An antibody Fv against acyl carrier protein

A serine at the start of a helix, set in an Asp-Ser-Leu motif, is the landmark of this site on acyl carrier protein from Enterobacteriaceae. Around it lie aliphatic side chains, a pair of tyrosines and several carboxylates.

Target sequence: MRKIEQNVVGTVNNIIAQALCCDIEQVTKDKDMYYDLLADSLAMIDIFVALEQTYSIAYTEEDITKIERVEDIYHFVNVHI

Starting Fv: VH: QVQLVQSGAEVKKPGSSVKVSCKASGGTFSRSVVSWVRQAPGQGLEWMGWIKPSRDRTNYAQKFQGRVIITADESSNTAYMELNSLKSEDTAVYYCAKDPYIEIGGILLLDPGIPAIWGQGTMVTVSS VL: DIVLTQTPLSLPVSLGDQASISCRSSQSLLDRNGRSYLHWYLQKPGQSPKLLIYKVSNRFSGVPDRFSGSGSGTDFTLKISRVEAEDLGVYFCSQIQNGTQATFGAGTKLELK

The predicted pose of the binder on its target:
């Protein structure tokens, strides 16, 4: 069975869009989480909690603080699944 | 928390340029932005723009488009604001400010868009 | 551009008074999540501005609990329950909308009667 990057992208984008209450079409890989999508510290925690629940993975403070763009979240998930 | 240390006061002639530096001490800018805000004597605060040094990404206030250049050098932990074609109306204190990291549930997170850590200010006087 | 109008521009008080400062935005500051990116600063003479309240009602680290912020949309208020001498100075509201263009109110000078 393949766990492809497109499946991760779609699932992560949905998690982001739900946490930020924004249109999923706004969630593209080059978007800055903080300055394009307006995530704040609480929204970032909500996203990582949802990722933890969805993928059964753990995260650290460093994992969250390294995130600048949407694609950084894709890479985080890919490394940990 | 990081401290921001700015370059010293400057006296300039109309038509010239000024470049103010803002150095992070006790840390780095990390993934935050550095905002530039000025204050004419006895006046309010005026936002000029910001830079996100980690991505070399800028945003300028429309009033300053074409006259302001905001840059950063990550290797020296220093941001710069250059204002060109100076006029007497540009006489002001120029501040840099950075977004904070706040602690939530034992996790230190960026709280973006909020100039919280301010430099000491740089007086720029434009007179003939 | 979003204009922030502060009232009053000067607020004379006695120590121990309650003080209230208003900031009105020319456009709603509500985002899709119902949050407003409206902040309050205090600038004492000869000093840099200091952040007091961020995102309407959150006190920044080290800010006494006598400071509180409230409001939504276009109308915002900063309250000081008991003014102390260290609270004197100029208060500014500030906003960032859509992550691009920040503005400041003109300021409210809190001063002794």
């Amino acid at each position: 069975m393949r766990k492809i990057e497109q499946n991760v992208v779609g699932t992560v984008n949905n998690i982001i869009a739900q946490a930020l209450c924004c249109d999923i079409e706004q969630v593209t890989k080059d978007k800055d989480m903080y300055y394009d999508l307006l995530a704040d510290s609480l929204a970032m925690i909500d996203i990582f909690v949802a990722l933890e629940q969805t993928y059964s993975i753990a995260y650290t403070e460093e994992d969250i603080t390294k995130i600048e763009r949407v694609e950084d979240i894709y890479h985080f998930v890919n490394v940990h699944i | 928390q990081v401290q921001l240390v700015q370059s010293g006061a400057e006296v300039k002639k109309p038509g010239s340029s000024v470049k103010v530096s803002c150095k992070a001490s006790g840390g780095t800018f990390s993934r935050s932005v550095v905002s530039w805000v000025r204050q004419a004597p006895g006046q309010g605060l005026e936002w000029m723009g910001w830079i996100k040094p980690s991505r070399d990404r800028t945003n300028y206030a429309q009033k300053f488009q074409g006259r302001v250049i905001i840059t950063a050098d990550e290797s020296s932990n220093t941001a710069y604001m250059e204002l060109n074609s100076l006029k007497s109306e540009d006489t002001a204190v120029y501040y840099c400010a950075k977004d904070p990291y706040i602690e939530i549930g034992g996790i230190l997170l960026l709280d973006p868009g909020i100039p919280a850590i301010w430099g000491q200010g740089t007086m720029v006087t434009v007179s003939s | 551009d979003i204009v922030l109008t502060q009232t009053p521009l000067s607020l004379p008080v006695s120590l121990g008074d309650q003080a209230s400062i208003s900031c009105r935005s020319s456009q709603s500051l509500l985002d899709r999540n119902g949050r407003s990116y409206l902040h309050w600063y205090l600038q004492k003479p000869g000093q840099s501005p200091k952040l007091l309240i961020y995102k309407v009602s959150n006190r920044f680290s080290g800010v006494p609990d006598r400071f509180s912020g409230s409001g939504s949309g276009t109308d915002f208020t900063l309250k000081i329950s008991r003014v102390e001498a260290e609270d004197l100075g100029v208060y500014f509201c500030s906003q960032i909308q859509n992550g691009t263009q920040a503005t400041f109110g003109a300021g409210t000078k809190l001063e002794l009667k």

Every structure here, and every gain, loss or tie in binding, is a computational estimate rather than a measurement. Numbering is sequential along each chain, not by an antibody convention. Binder residues are labelled heavy-chain or light-chain, and unlabelled residues are the target's. In the starting model, CDR-H3 lies across the landmark Ser41, CDR-H1 and CDR-H2 face Tyr35 and Glu68, and the light chain approaches Cys21 and Asp40. Each trial is compared with the parent sequence, the best design up to that point.

Trial 1. Heavy-chain L109W is paired with light-chain R35N. The CDR-H3 leucine rests against Ser41, Ile45 and Ile64, and the CDR-L1 arginine forms a salt bridge with Asp40. The pair is predicted to destabilize the complex severely. The variant has no reliable placement, so new contacts cannot be read. An indole may be too bulky between these helices, and asparagine gives up the charge pairing, but the effects cannot be separated.

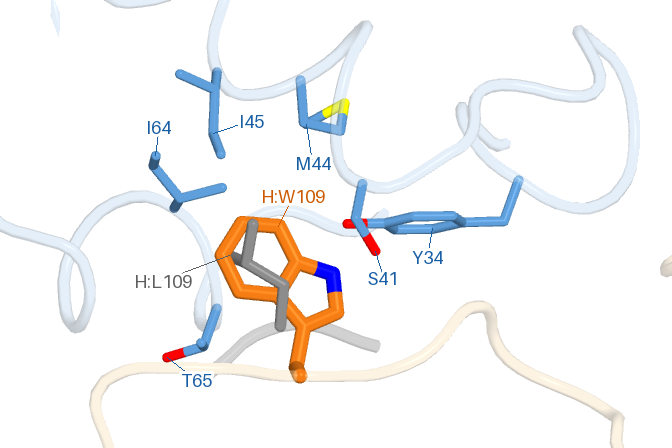
Heavy-chain L109W near Ser41, Ile45 and Ile64, with the old side chain gray, the new one orange and target residues blue. Here and below, any dashes link polar atoms that lie close in one sampled model; the text counts only contacts that most of the models share.

Trial 2. Heavy-chain I102L changes a CDR-H3 residue that only grazes Ser41. The variant is predicted to engage the target less tightly than the parent sequence, and its position is uncertain. So light a contact does not explain the loss; perhaps the β-branched isoleucine helps shape the loop.

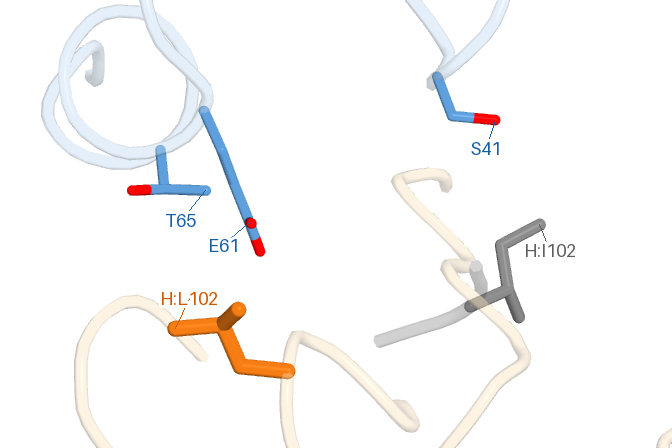
Heavy-chain I102L, overlaid on the parent's pose, with Ser41, Glu61 and Thr65.

Trial 3. Heavy-chain L108I comes with light-chain R35D. The leucine hydrogen-bonds to Glu61 through its backbone, while the arginine pairs with Asp40. The computed verdict is strongly destabilizing, and no dependable complex emerges. Aspartate would put like charge beside Asp40, a plausible cause, although the isoleucine may contribute. Both trials that remove this arginine fare badly, each with another substitution present.

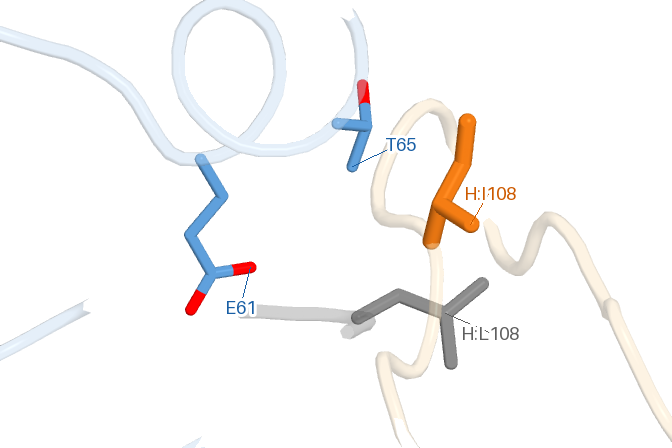
Heavy-chain L108I beside Glu61 and Thr65.

Trial 4. Heavy-chain L110H replaces a CDR-H3 leucine in marginal contact with Tyr34 and Ser41. As a result, predicted affinity decreases. The model does not settle on a binding mode, so I can only suggest that a polar imidazole suits this spot less well than an aliphatic side chain.

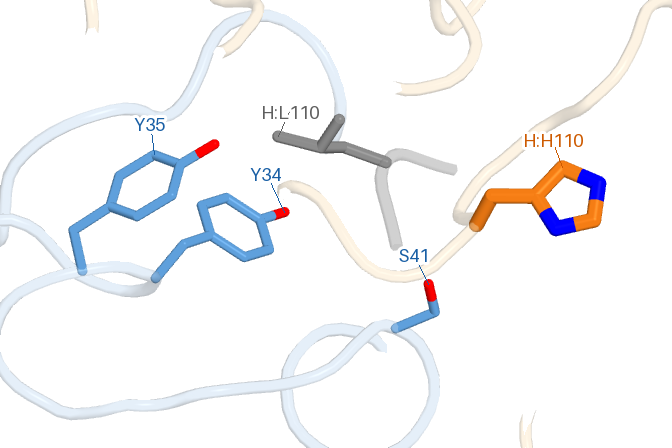
Heavy-chain L110H with Tyr34, Tyr35 and Ser41.

Trial 5. Heavy-chain R57V and light-chain R32G exchange arginines on opposite flanks of the site. The first, in CDR-H2, forms a salt bridge with Asp36; the second, in CDR-L1, lies against Cys21. Together they greatly destabilize the modelled complex, leaving no trustworthy geometry. Shedding positive charge against an acidic surface is a likely cost, and glycine may also loosen CDR-L1.

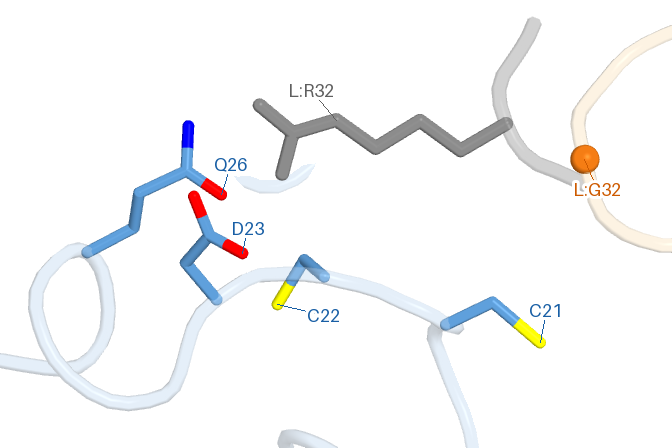
Light-chain R32G near Cys21, Cys22, Asp23 and Gln26.

Trial 6. Light-chain R32Q changes the arginine against Cys21 on its own. This binder is expected to hold the target less tightly than the parent sequence, and it cannot be placed with confidence. Glutamine keeps much of the length but none of the charge, which suggests that the charge matters here, perhaps because Asp23 is nearby.

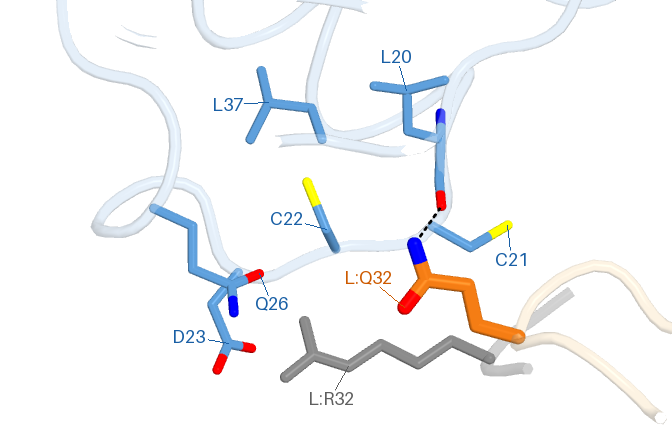
Light-chain R32Q with Cys21, Asp23 and neighbouring target residues.

Trial 7. Heavy-chain I104M is combined with light-chain K55Y. The CDR-H3 isoleucine covers Ser41, Leu42 and Ile45, and the CDR-L2 lysine forms a salt bridge with Asp40. The prediction comes out as destabilizing, with the docking unresolved. Tyrosine cannot replace the charge, and methionine may be too long or flexible for the helix face; either could be responsible.

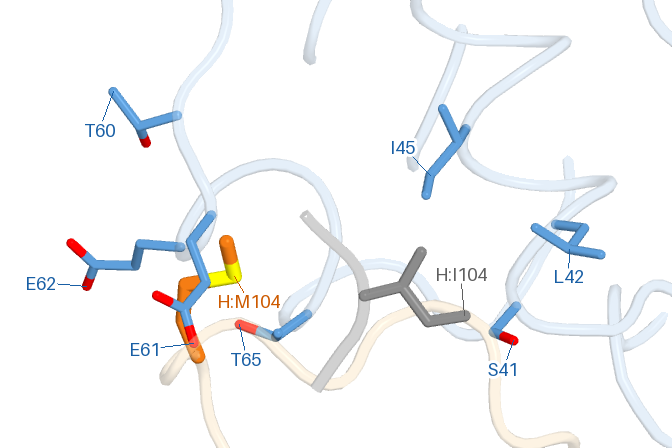
Heavy-chain I104M, overlaid on the parent's pose, near Ser41, Leu42 and Ile45.

Trial 8. Heavy-chain K52Q accompanies light-chain N98M. The CDR-H2 lysine pairs with Asp32 and leans on Tyr35 and Glu68, whereas the CDR-L3 asparagine just brushes Leu38. Predicted affinity holds about level. The glutamine makes no persistent contact, and the methionine only skims Tyr34 and Tyr35. Heavy-chain Arg57 loses its salt bridge to Asp36 and heavy-chain Arg55 leaves Arg69, while heavy-chain Ile107 picks up Tyr59. These CDR-H2 salt bridges therefore look dispensable, unless the small gains offset them. The parent sequence stays.

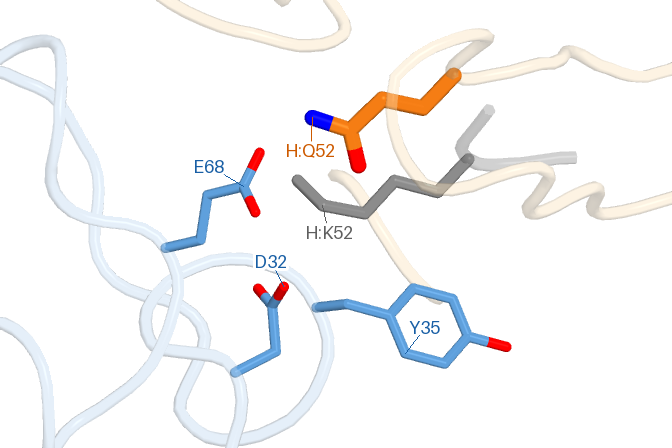
Heavy-chain K52Q with Asp32, Tyr35 and Glu68.

Trial 9. Heavy-chain I104V and D111E both fall in CDR-H3. The isoleucine sits on Ser41, Leu42 and Ile45, and the aspartate lies close to the like-charged Asp40. The pair is predicted to stabilize the complex substantially, and this becomes the parent sequence. Valine keeps only the Leu42 contact. Glutamate is still near Asp40, but now hydrogen-bonds to both the side chain and the backbone of Ser41. Tyr35 also gains a hydrogen bond from the backbone of heavy-chain Val33 and a contact with heavy-chain Leu110. The extra methylene probably lets the carboxylate reach the start of the helix, a favorable place for negative charge, although neither substitution is tested alone.

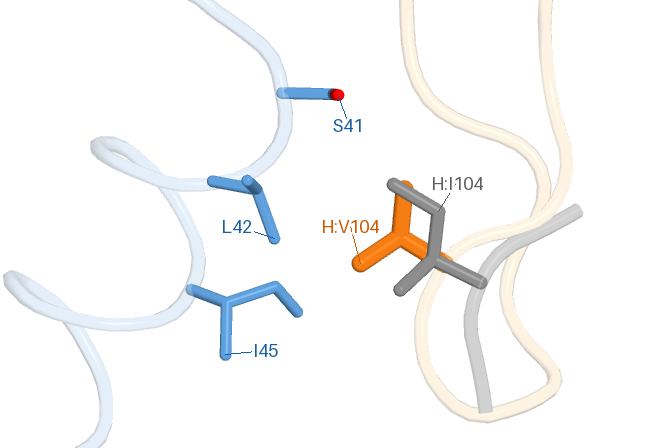
Heavy-chain I104V against Ser41, Leu42 and Ile45.

Trial 10. Heavy-chain S54Q and D99N alter hydrogen-bonding residues: the CDR-H2 serine bonds to Glu68, and the CDR-H3 aspartate to Tyr35. The variant is predicted to bind far less tightly than the parent sequence. Both bonds give way to glancing contacts, and the backbone bond from heavy-chain Val33 to Tyr35 goes too. New contacts at Ser41 and Thr65 evidently do not compensate. Glutamine is probably too long for the serine's place, and an amide is a weaker acceptor than a carboxylate, but their shares of the loss are unknown.

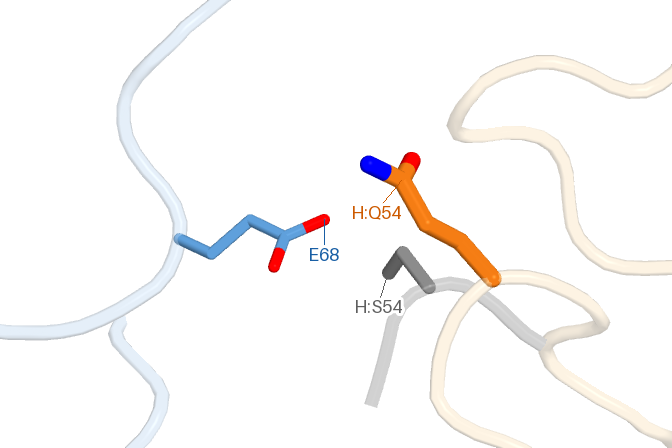
Heavy-chain S54Q beside Glu68.

Trial 11. Heavy-chain E111Y is made with light-chain N98W. The glutamate hydrogen-bonds to Ser41, and in this parent the asparagine lies against Leu38. The computed effect is heavily destabilizing, with no credible bound arrangement. Tyrosine would remove the like charge near Asp40 but is unlikely to reproduce the carboxylate's bonds, and either new ring could crowd the interface.

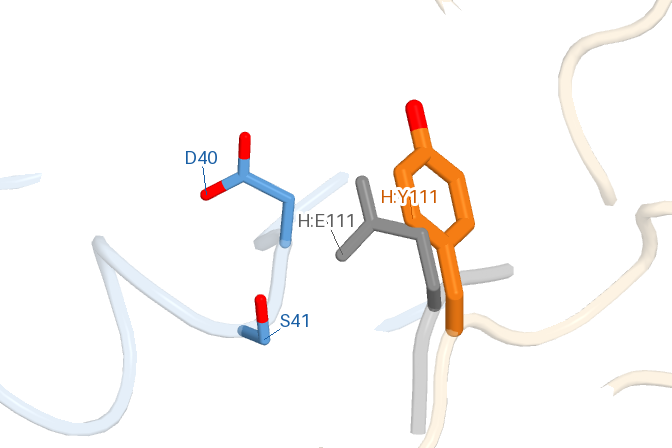
Heavy-chain E111Y, overlaid on the parent's pose, with Asp40 and Ser41.

Trial 12. Heavy-chain G113F adds a side chain where CDR-H3 scarcely meets Tyr35. Predicted affinity increases, and the substitution is carried forward. The phenyl ring settles against Tyr35 and Leu38, while light-chain Asn98 loses its contact with Leu38. Elsewhere, heavy-chain Val104 reaches Ser41, heavy-chain Leu109 reaches Thr65 and light-chain Arg32 reaches Cys22. The gain belongs to this one substitution, most likely because it buries nonpolar surface that glycine leaves uncovered.

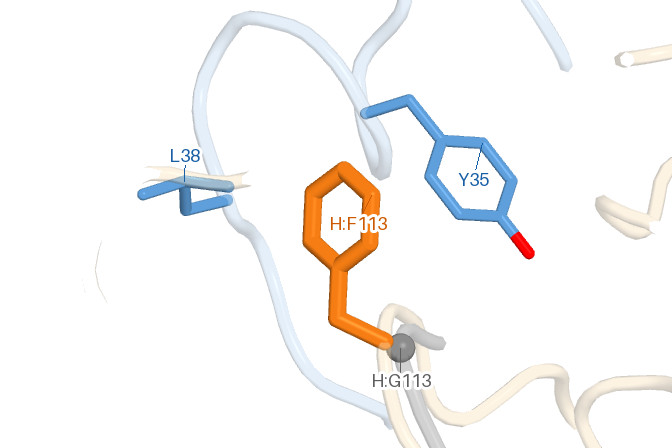
Heavy-chain G113F with Tyr35 and Leu38.

Trial 13. Heavy-chain I107F is joined by light-chain D31R. The CDR-H3 isoleucine contacts Glu61 and Ile64; the CDR-L1 aspartate has no lasting partner. The pair stabilizes the modelled complex, and both enter the parent sequence. Phenylalanine keeps the old contacts and adds Tyr59, and the arginine lies along Leu38. Heavy-chain Arg31 and Arg55 gain salt bridges to Glu68, and heavy-chain Val104 regains Ile45, though contacts with Leu20, Cys22 and Thr65 lapse. Wider packing and a charge reversal suited to an acidic target are both reasonable explanations.

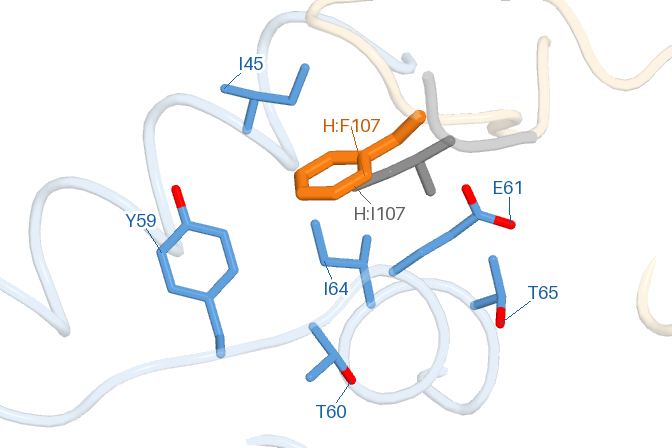
Heavy-chain I107F among Tyr59, Glu61 and Ile64.

Trial 14. Heavy-chain Y101Q and F113L replace aromatic residues in CDR-H3. The tyrosine has only a fleeting contact with Thr65, while the phenylalanine covers Tyr35 and Leu38. The variant is expected to bind about as tightly as the parent sequence, which is retained. Glutamine finds no stable partner, and leucine keeps Tyr35 but not Leu38. Heavy-chain Trp50 now meets Tyr35 and heavy-chain Phe107 meets Thr60, while heavy-chain Arg55 loses its salt bridge. Nonpolar cover over Tyr35 may thus matter more than aromaticity.

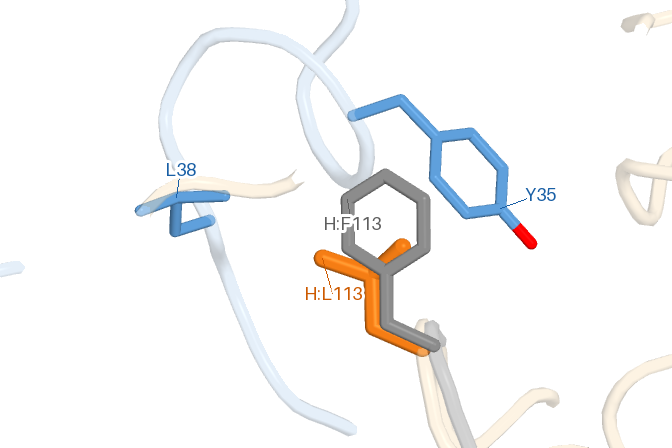
Heavy-chain F113L with Tyr35 and Leu38.

Trial 15. Heavy-chain L108K changes the residue whose backbone bonds to Glu61. The computed verdict is neutral, and the parent sequence stands. Lysine preserves that bond without forming a salt bridge; light-chain Arg32 regains Cys22, and heavy-chain Val104 slips off Ser41. A main-chain contact would explain this tolerance. It also points toward light-chain R35D as the main problem in trial 3, though a β-branched isoleucine could behave differently from lysine.

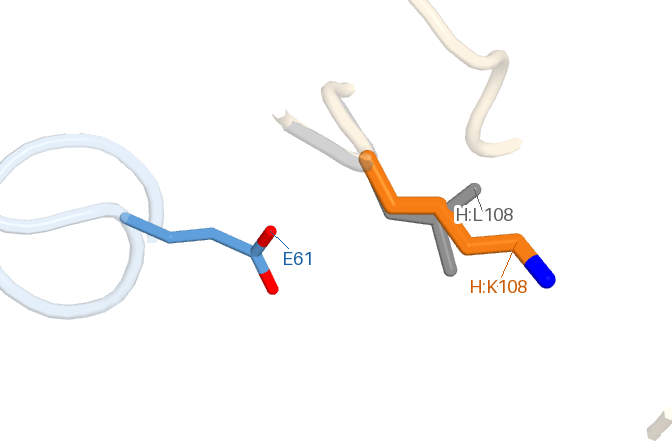
Heavy-chain L108K beside Glu61.

Trial 16. Heavy-chain F107L removes the ring that contacts Tyr59, Glu61 and Ile64. Predicted affinity is essentially unchanged, and phenylalanine is kept. Leucine retains only Glu61, so the ring's additional contacts seem to be worth little. That hints at light-chain D31R as the source of the gain in trial 13, but leucine is not the original isoleucine, so the question stays open.

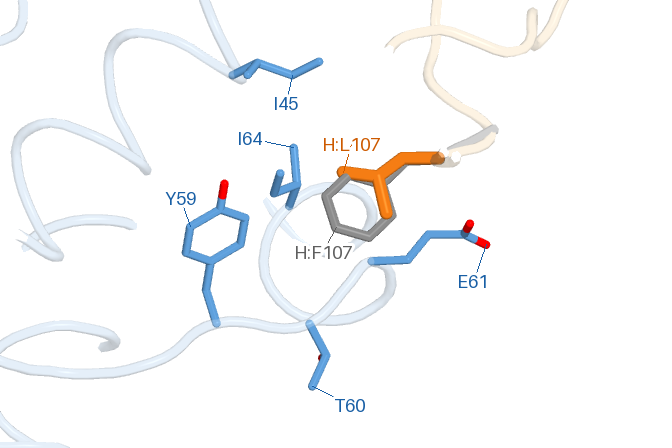
Heavy-chain F107L with Tyr59, Glu61 and Ile64.

The best design overall is that of trial 13, carrying heavy-chain I104V, I107F, D111E and G113F with light-chain D31R. Its interface is modelled with confidence, and it is predicted to bind far better than the starting Fv.

Final Fv: VH: QVQLVQSGAEVKKPGSSVKVSCKASGGTFSRSVVSWVRQAPGQGLEWMGWIKPSRDRTNYAQKFQGRVIITADESSNTAYMELNSLKSEDTAVYYCAKDPYIEVGGFLLLEPFIPAIWGQGTMVTVSS VL: DIVLTQTPLSLPVSLGDQASISCRSSQSLLRRNGRSYLHWYLQKPGQSPKLLIYKVSNRFSGVPDRFSGSGSGTDFTLKISRVEAEDLGVYFCSQIQNGTQATFGAGTKLELK

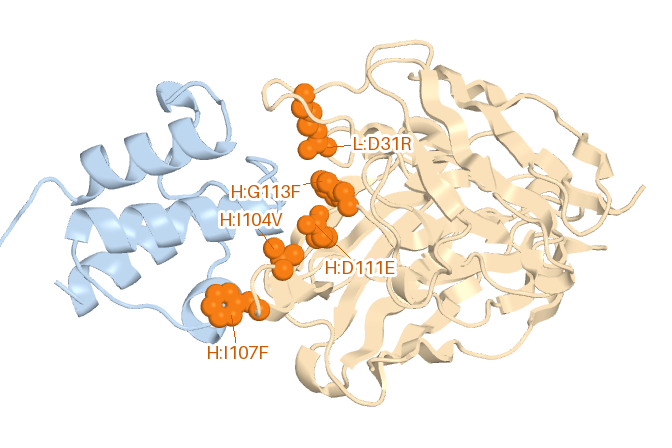
The whole final complex, target pale blue and binder pale orange, with side chains that differ from the start as orange spheres.

The predictions favor a binder whose CDR-H3 combines nonpolar cover with well-placed hydrogen bonds. Heavy-chain Val104 and Leu109 supply aliphatic contacts along the Ser41 helix, and heavy-chain Glu111 reaches Ser41 itself. Tyr35 is best served by a hydrophobic side chain at heavy-chain 113, phenylalanine or apparently leucine, alongside the hydrogen bond from heavy-chain Asp99. Heavy-chain Ser54 provides a short donor to Glu68. The light chain does best with positive charge: Arg35 and Lys55 toward Asp40, Arg32 by Cys21 and Asp23, and probably Arg31. Much of this rests on paired substitutions. There is latitude at heavy-chain 107 and 108, and seemingly at heavy-chain 52 and 101.

The models argue against stripping or reversing those light-chain charges, putting large rings at heavy-chain 109 or 111, and disturbing the bonds to Tyr35 and Glu68 together. Leucine at heavy-chain 102 and histidine at heavy-chain 110 are also disfavored, so a residue with little target contact is not necessarily free to change.